The target is an RES domain-containing protein from Cytophagales.

Target sequence: MLDGIGAQLRGGRWNVRGRPLVYTATTPELCFLEYMVHLEGTPLADLPPLILCEIEIPDDAITWLEAADLPSGWNNTQVTPAGLPQFMDAQFRQHSTLGIALPSVVVPLSPSRNVLIDPLHPMSVQCRVLRIEPYPIDPRLPTATLLA

Starting minibinder sequence: RRRPPGAERSEREGYEILWILVVVDADGRIIGVAFPDPRATEEERRARVRAAFDFLVRLAASAEVRRRILRERPR

Folding the sequences together gives this model.
Amino acid sequence: MLDGIGAQLRGGRWNVRGRPLVYTATTPELCFLEYMVHLEGTPLADLPPLILCEIEIPDDAITWLEAADLPSGWNNTQVTPAGLPQFMDAQFRQHSTLGIALPSVVVPLSPSRNVLIDPLHPMSVQCRVLRIEPYPIDPRLPTATLLA
Amino acid sequence: RRRPPGAERSEREGYEILWILVVVDADGRIIGVAFPDPRATEEERRARVRAAFDFLVRLAASAEVRRRILRERPR
């Protein structure tokens, strides 16, 4: 309904319009879980193939944020607060950083982190993509959406 | 702030391992990334895919990795 207008003005959850970020995670399983929670009922059997990419990044190029550093309501799965893209944009400017790591709403208390990468940051030249492999979806996983 | 546990260190000292999960179509082209935003416009979705693709191509560590990424060029 109005989500298309809001999305046109917001960009993504954490990035402002016109400044895309590369979304990564510290573990492959978090990548997959983040994908799964946004399938909106699509059965796993109907999913397109997945490719997992292993990336090497300088460890001093990441600013690590904790839940207390994030705007109020950042972890609300029902209502996304306004202003997350602007907050993140300010964080990249303030820290002059290649990447910003933050907790995932999907797996509370996990040490795994989502890491947002500014692909235009000068330190990106120190990163390497080491491997690219198919990511198989285990056929024992449920093929139907569970009721929320 | 201290680095929380959870990121795997690379064999190269001073480096971390991160992961990107991408979605490909039947022809092998990249059409999505692991963190979809269901409210995103098609333009925003393509921009995110393009950014991830360009990042991966630029940083390929070997000719083999580069060839695999280029095979998956988005539309």
């Amino acid at each position: 309904m109005l989500d298309g207008i809001g999305a046109q003005l917001r960009g993504g959850r954490w990035n402002v319009r016109g400044r895309p970020l590369v979304y990564t995670a510290t573990t492959p399983e978090l990548c997959f879980l983040e994908y799964m929670v946004h399938l909106e009922g699509t059965p796993l059997a109907d999913l397109p193939p997945l490719i997992l990419c292993e990336i090497e990044i300088p460890d001093d190029a990441i600013t690590w944020l904790e839940a207390a550093d994030l705007p109020s309501g950042w972890n609300n799965t029902q209502v996304t607060p306004a202003g997350l893209p602007q907050f993140m944009d300010a964080q990249f400017r303030q820290h002059s950083t290649l990447g910003i790591a933050l907790p995932s709403v999907v797996v509370p208390l996990s040490p795994s982190r989502n890491v947002l990468i500014d692909p235009l940051h000068p330190m990106s030249v120190q990163c390497r993509v080491l491997r690219i492999e198919p990511y198989p979806i285990d056929p024992r996983l449920p093929t139907a959406t569970l009721l929320a | 702030r201290r680095r929380p546990p959870g990121a795997e260190r690379s064999e190269r000292e001073g480096y971390e391992i991160l992961w990107i999960l991408v979605v490909v179509d039947a022809d092998g082209r990249i059409i999505g990334v692991a963190f979809p935003d269901p409210r995103a416009t098609e333009e925003e979705r393509r921009a995110r895919v393009r950014a991830a693709f360009d990042f991966l191509v630029r940083l390929a560590a070997s000719a083999e990795v580069r060839r695999r990424i280029l095979r998956e060029r988005p539309r």

All structures and binding effects described here, however plausible, are computed predictions rather than measurements.

## Variant 1: L21F

L21F is predicted to be damaging. Leu21, on the binder's first strand, sits among the target's Cys31, Phe32, Leu50, Leu52 and Tyr135. Phenylalanine reaches the same residues, while the neighboring binder Ile20 trades target Thr24 for Cys53. The rigid ring may fit this hydrophobic pocket less comfortably than leucine does. The starting design remains the template, the design on which the next substitution is made.

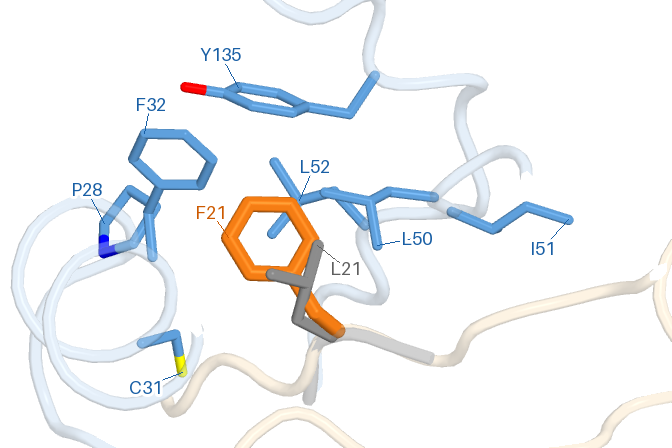
L21F is shown with the old side chain in gray, the new one in orange and target residues in blue, including Cys31, Phe32, Leu50, Leu52 and Tyr135. The close-ups each come from a single predicted structure, whose polar contacts are dashed; the discussion ignores those that don't recur across predictions.

## Variant 2: I17L

I17L is predicted to be tolerated, without benefit. On the first strand, the binder's Ile17 lies against target Glu54 and Glu56, whereas leucine touches only Glu54. That contact with Glu56 seems to matter little, and the template keeps isoleucine.

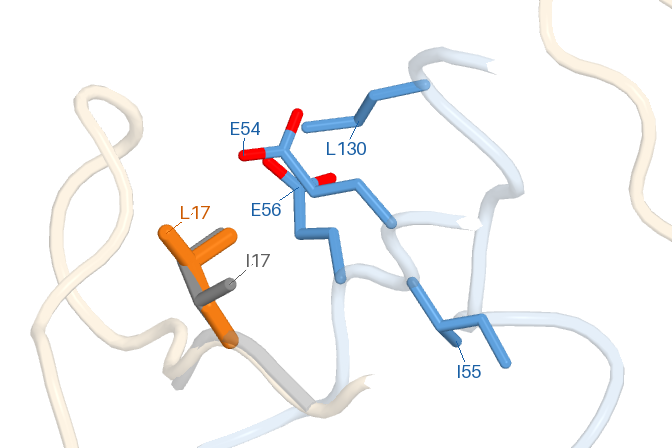
I17L is shown beside target Glu54, Ile55, Glu56 and Leu130.

## Variant 3: E16G

The prediction for E16G is neutral. The binder's Glu16, also on the first strand, makes a backbone hydrogen bond with target Ile57 but puts its negative charge near target Asp59. Glycine keeps that bond, removes the like-charge pairing and bonds to Asp59 through its own backbone, while binder Arg3 gains a salt bridge to Asp59. These apparent gains bring no net advantage, so the substitution is not kept.

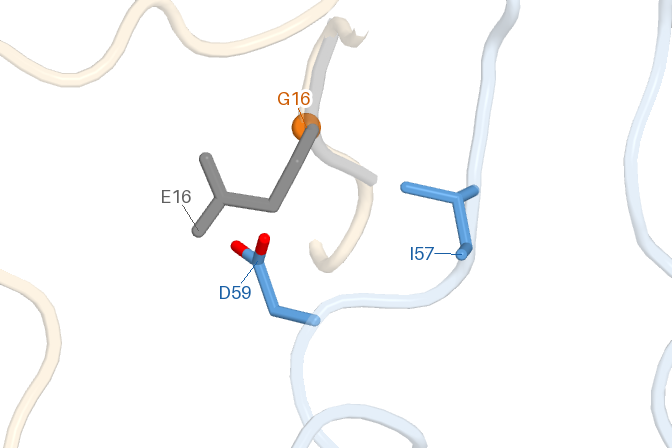
E16G is shown with target Ile57 and Asp59.

## Variant 4: W19Y

W19Y is expected to be tolerated. Trp19 of the binder's first strand forms a backbone hydrogen bond with target Ala25 and rests against Thr26, Thr27, Pro28, Leu52 and Glu54. Tyrosine preserves all of these, suggesting that a smaller aromatic ring covers this surface adequately. The template is unchanged.

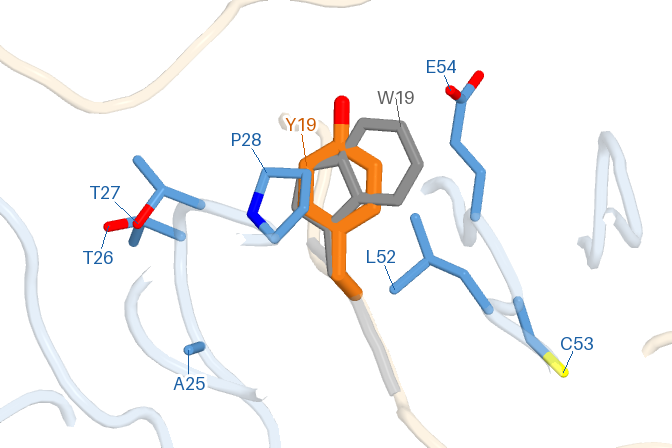
W19Y appears among target Ala25, Thr26, Thr27, Pro28, Leu52 and Glu54.

## Variant 5: A47V

In the binder's first helix, A47V is predicted to be neutral. Alanine only grazes target Pro20, and the larger valine does no more. Extra hydrophobic bulk apparently finds little to bury here, and it is not carried forward.

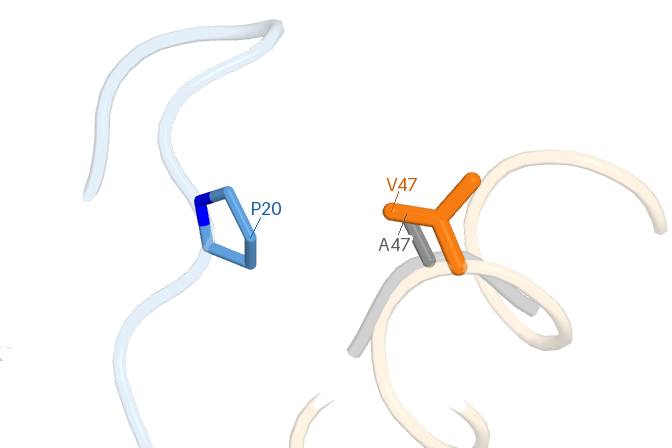
A47V is shown near target Pro20.

## Variant 6: R3Y

R3Y is tolerated in the prediction. Arg3, in the binder's N-terminal loop, leans on target Trp64, while tyrosine finds no stable partner. Since losing this contact has no evident cost, it is probably peripheral. The template retains arginine.

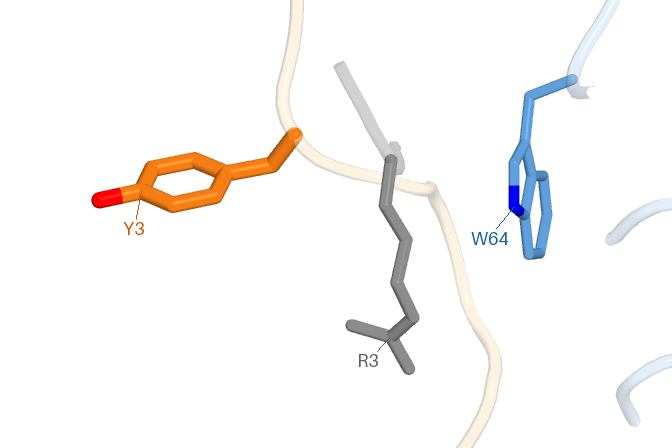
R3Y is shown with target Trp64.

## Variant 7: A52K

A52K is predicted to be damaging and is set aside. Ala52, in the binder's first helix, lightly touches target Val22. Lysine makes no lasting target contact, and the binder's Glu44, Ala51 and Val65 lose their respective contacts with target Gly11, Pro20 and Ile132. A long, charged side chain facing a nonpolar patch may disturb how the helices sit.

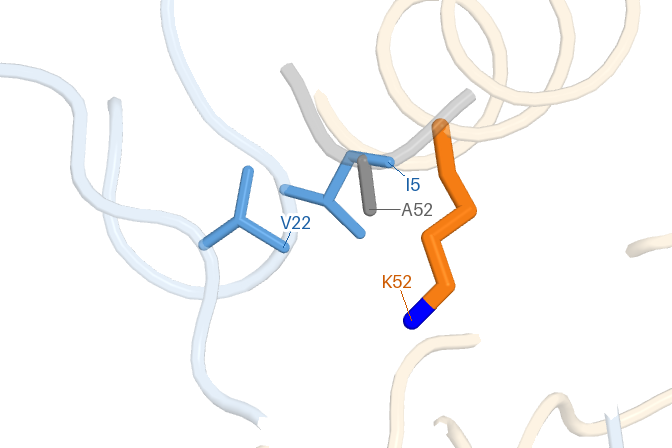
A52K is shown with target Ile5 and Val22.

## Variant 8: L59N

L59N is predicted to be advantageous. Near the end of the binder's first helix, Leu59 touches target Cys127 and Arg128 and forms a backbone hydrogen bond with Val129. Asparagine keeps Cys127 and the bond but gives up Arg128, and binder Phe55 loses target Pro119. The contacts alone do not explain the gain; one possibility is that asparagine, common at helix ends, better suits the local backbone shape. This variant becomes the template.

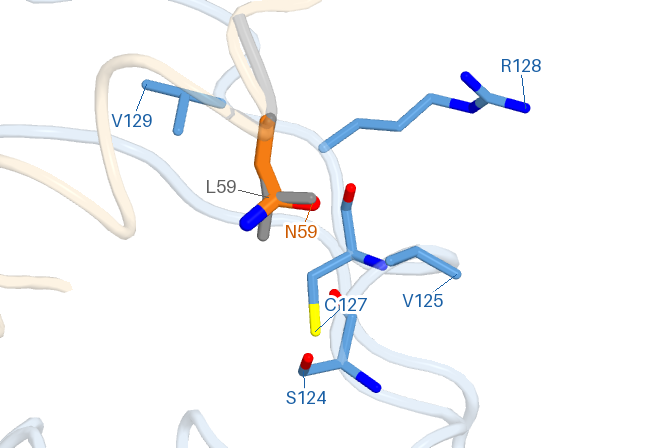
L59N appears beside target Ser124, Val125, Cys127, Arg128 and Val129.

## Variant 9: G14Y

On the new template, G14Y is predicted to be tolerated. The binder's loop residue Gly14 bonds to target Asp59 backbone to backbone, and tyrosine does the same without its ring adding a contact. Binder Arg3 replaces Arg9 as the salt-bridge partner of Asp59. With no net gain, glycine stays.

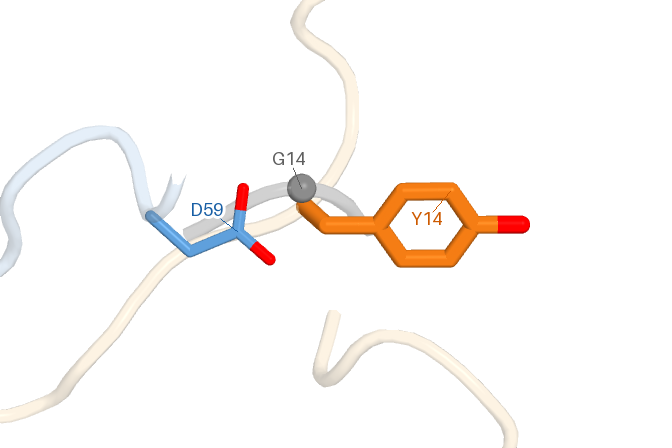
G14Y is shown next to target Asp59.

## Variant 10: W19P

The predicted effect of W19P is damaging. Proline still touches the target's Thr26 to Pro28 stretch and Leu52, but the backbone hydrogen bond with Ala25 and the contact with Glu54 disappear. A new bond to target Thr24 and contacts with Ala25 and Cys31 do not compensate. Proline lacks an amide hydrogen and restricts the backbone, which probably upsets a strand geometry that both tryptophan and tyrosine support. The template keeps Trp19.

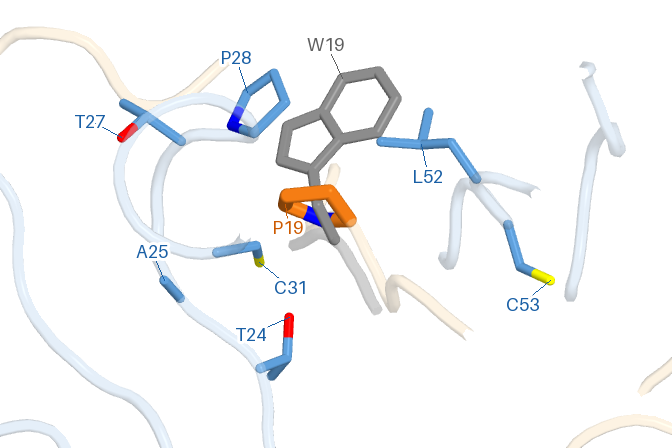
W19P is shown among target Thr24, Ala25, Thr27, Pro28, Cys31 and Leu52.

## Variant 11: W19Y

W19Y, now in a binder carrying Asn59, is again predicted to be tolerated. Unlike proline, tyrosine retains the bond with target Ala25 and all of tryptophan's other partners. It offers no advantage and is not adopted.

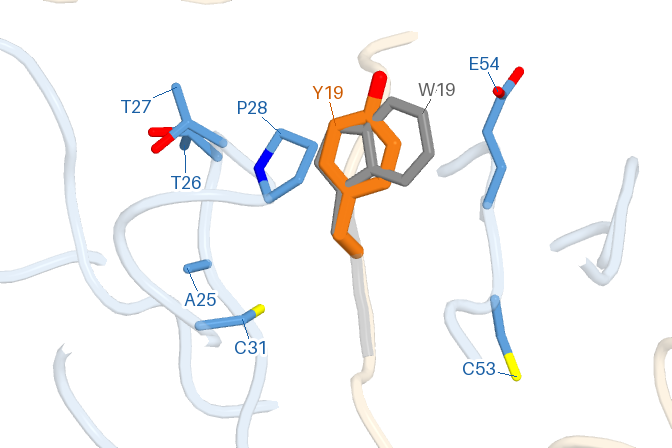
W19Y is shown with target Ala25, Thr26, Thr27, Pro28 and Glu54.

## Variant 12: E16A

E16A has a neutral predicted effect. Alanine preserves the binder's backbone bond with target Ile57 and drops glutamate's contact with Asp59. As with glycine, the main chain seems to do the work at this position. The template stays as it is.

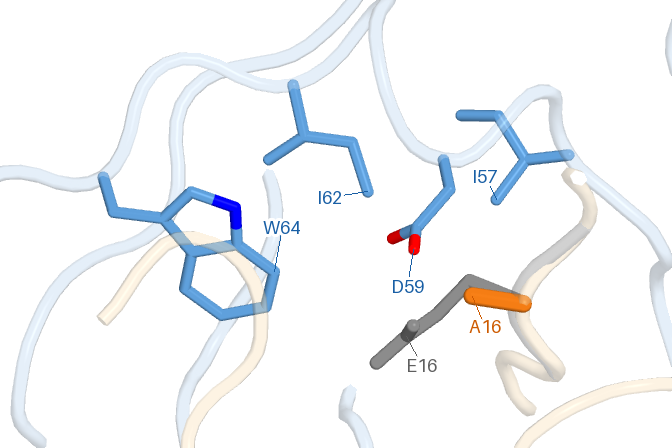
E16A appears near target Ile57, Asp59, Ile62 and Trp64.

## Variant 13: A34M

A34M is computed to be tolerated. Ala34, in a binder loop, has a backbone hydrogen bond with target Tyr35. Methionine loses it but reaches target Tyr23, Thr24, Cys31 and Glu34, while the adjacent binder Phe35 gives up Thr24 and Cys31. The two side chains may be competing for one surface, so that gains and losses cancel. Alanine is retained.

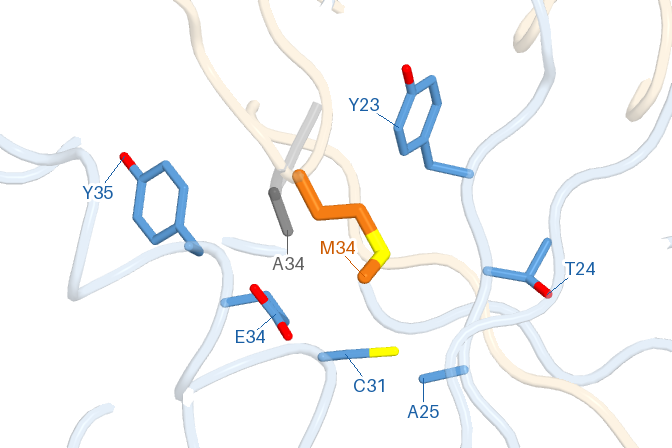
A34M is shown with target Tyr23, Thr24, Cys31, Glu34 and Tyr35.

## Variant 14: F35P

For F35P, the prediction is advantageous. In the same binder loop, Phe35 contacts target Tyr23, Thr24, Cys31, Glu34 and Asn114; proline keeps only Tyr23 and Glu34. Binder Ala34 loses its backbone bond with target Tyr35, while the binder's Pro4, Leu18 and Pro38 gain target Pro111, Ile55 and Glu40, respectively. Because the residue's own footprint shrinks, the benefit may come from loop shape: a proline directly before binder Pro36 could stiffen a conformation that suits the target. F35P joins L59N in the template.

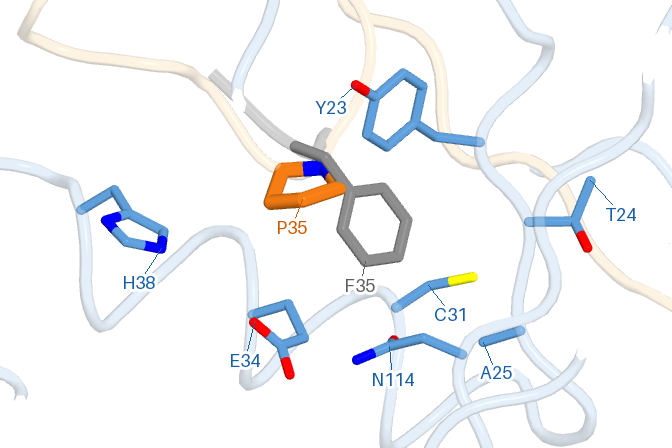
F35P is shown among target Tyr23, Thr24, Cys31, Glu34, His38 and Asn114.

## Variant 15: E16G

On this template too, E16G is predicted to be tolerated. The bond with target Ile57 persists, and a hydrogen bond from the binder's backbone replaces glutamate's contact with target Asp59. The exchange appears even, and it is not carried forward.

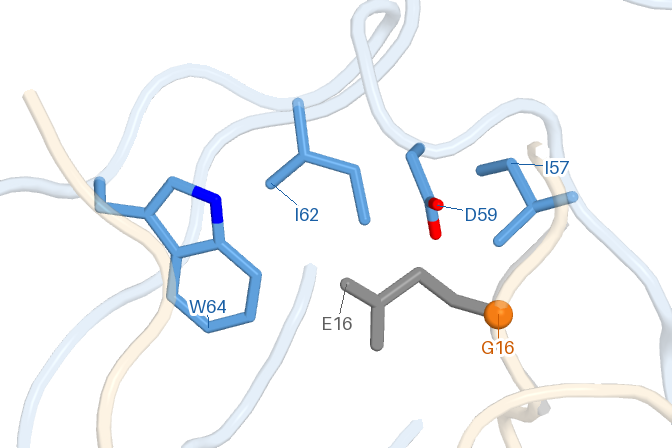
E16G is shown beside target Ile57, Asp59, Ile62 and Trp64.

## Variant 16: G14Q

G14Q is expected to be neutral. Like glycine and tyrosine, glutamine holds target Asp59 through the backbone alone. This binder loop position apparently has room for a side chain but little use for one, and the template keeps glycine.

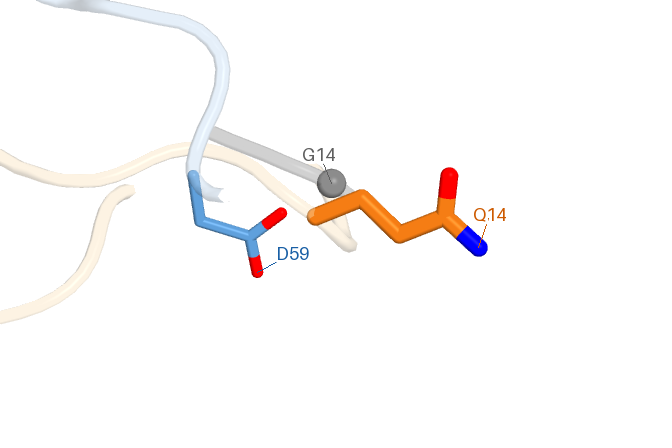
G14Q appears with target Asp59.

## Variant 17: R2H

R2H is predicted to be tolerated and leaves the template unchanged. Near the binder's N-terminus, Arg2 only brushes target Trp64 and Glu66, and histidine only brushes Glu66. Neither seems engaged enough to matter.

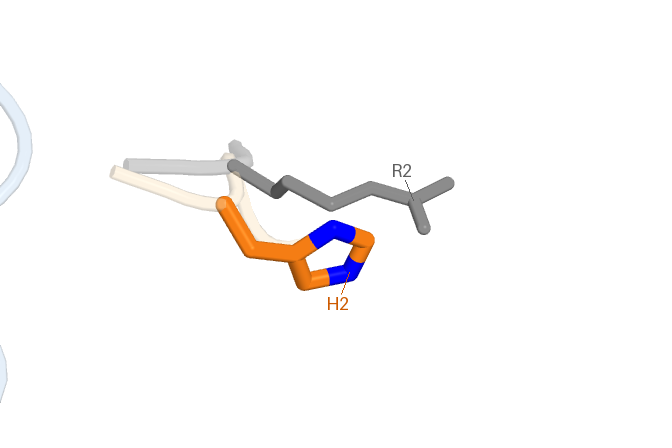
R2H is shown alone, with no target residue close enough to draw.

## Variant 18: E16A

With Asn59 and Pro35 both in the binder, E16A remains neutral in the prediction. Alanine keeps the backbone bond with target Ile57, while glutamate's contact with target Asp59 is lost, as is the salt bridge from binder Arg9 to that residue. Both appear dispensable, but the substitution adds nothing and is not kept.

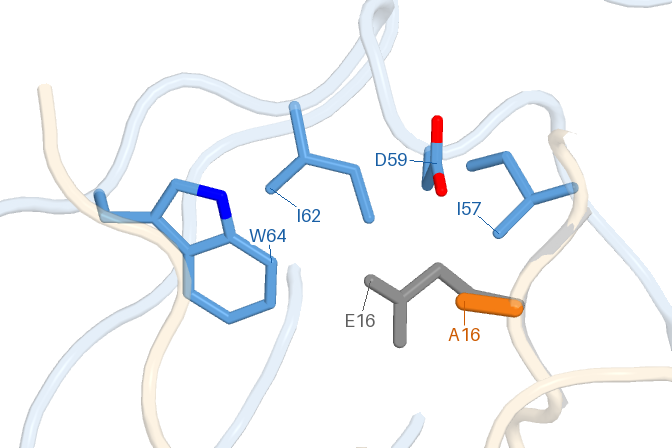
E16A is shown with target Ile57, Asp59, Ile62 and Trp64.

## The resulting design

The best design overall is L59N+F35P, which is predicted to be a far better binder than the starting design.

Final sequence: RRRPPGAERSEREGYEILWILVVVDADGRIIGVAPPDPRATEEERRARVRAAFDFLVRNAASAEVRRRILRERPR

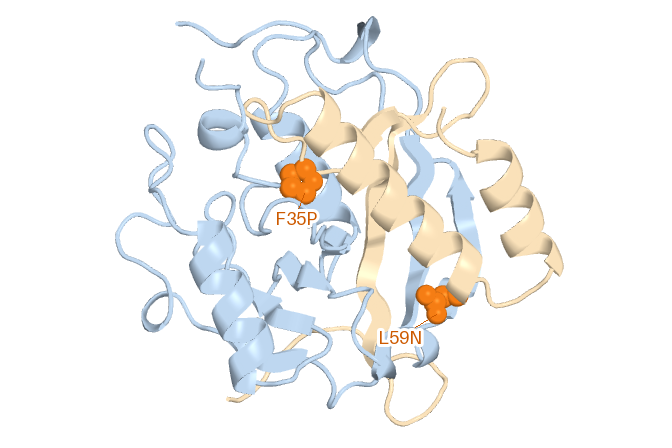
The whole complex is shown with the target in pale blue, the binder in pale orange and the side chains of L59N+F35P as orange spheres.

## What this target wants from a binder

The predictions favor an extended strand whose backbone pairs with the target: binder positions 16, 18, 20, 22 and 24 bond to target Ile57, Ile55, Cys53, Ile51 and Pro49, and position 19 bonds to Ala25. Its side chains from 17 to 24 are hydrophobic. Position 21 prefers leucine to phenylalanine, position 19 accepts tryptophan or tyrosine, and position 17 accepts isoleucine or leucine. At positions 14 and 16, the backbone bonds survive every substitution tried, and side-chain identity matters little.

Beyond the strand, the binder's nonpolar Phe55, Leu56, Val65 and Ile69 cover a target surface that includes Val22, Ile117, Val129 and Ile132, although no variant tests them. The predictions favor proline over phenylalanine at loop position 35 and asparagine over leucine at position 59, so local backbone fit may count for more than a broad side-chain footprint. They disfavor proline at 19, an aromatic ring as tried at 21, and lysine in place of the small alanine at 52.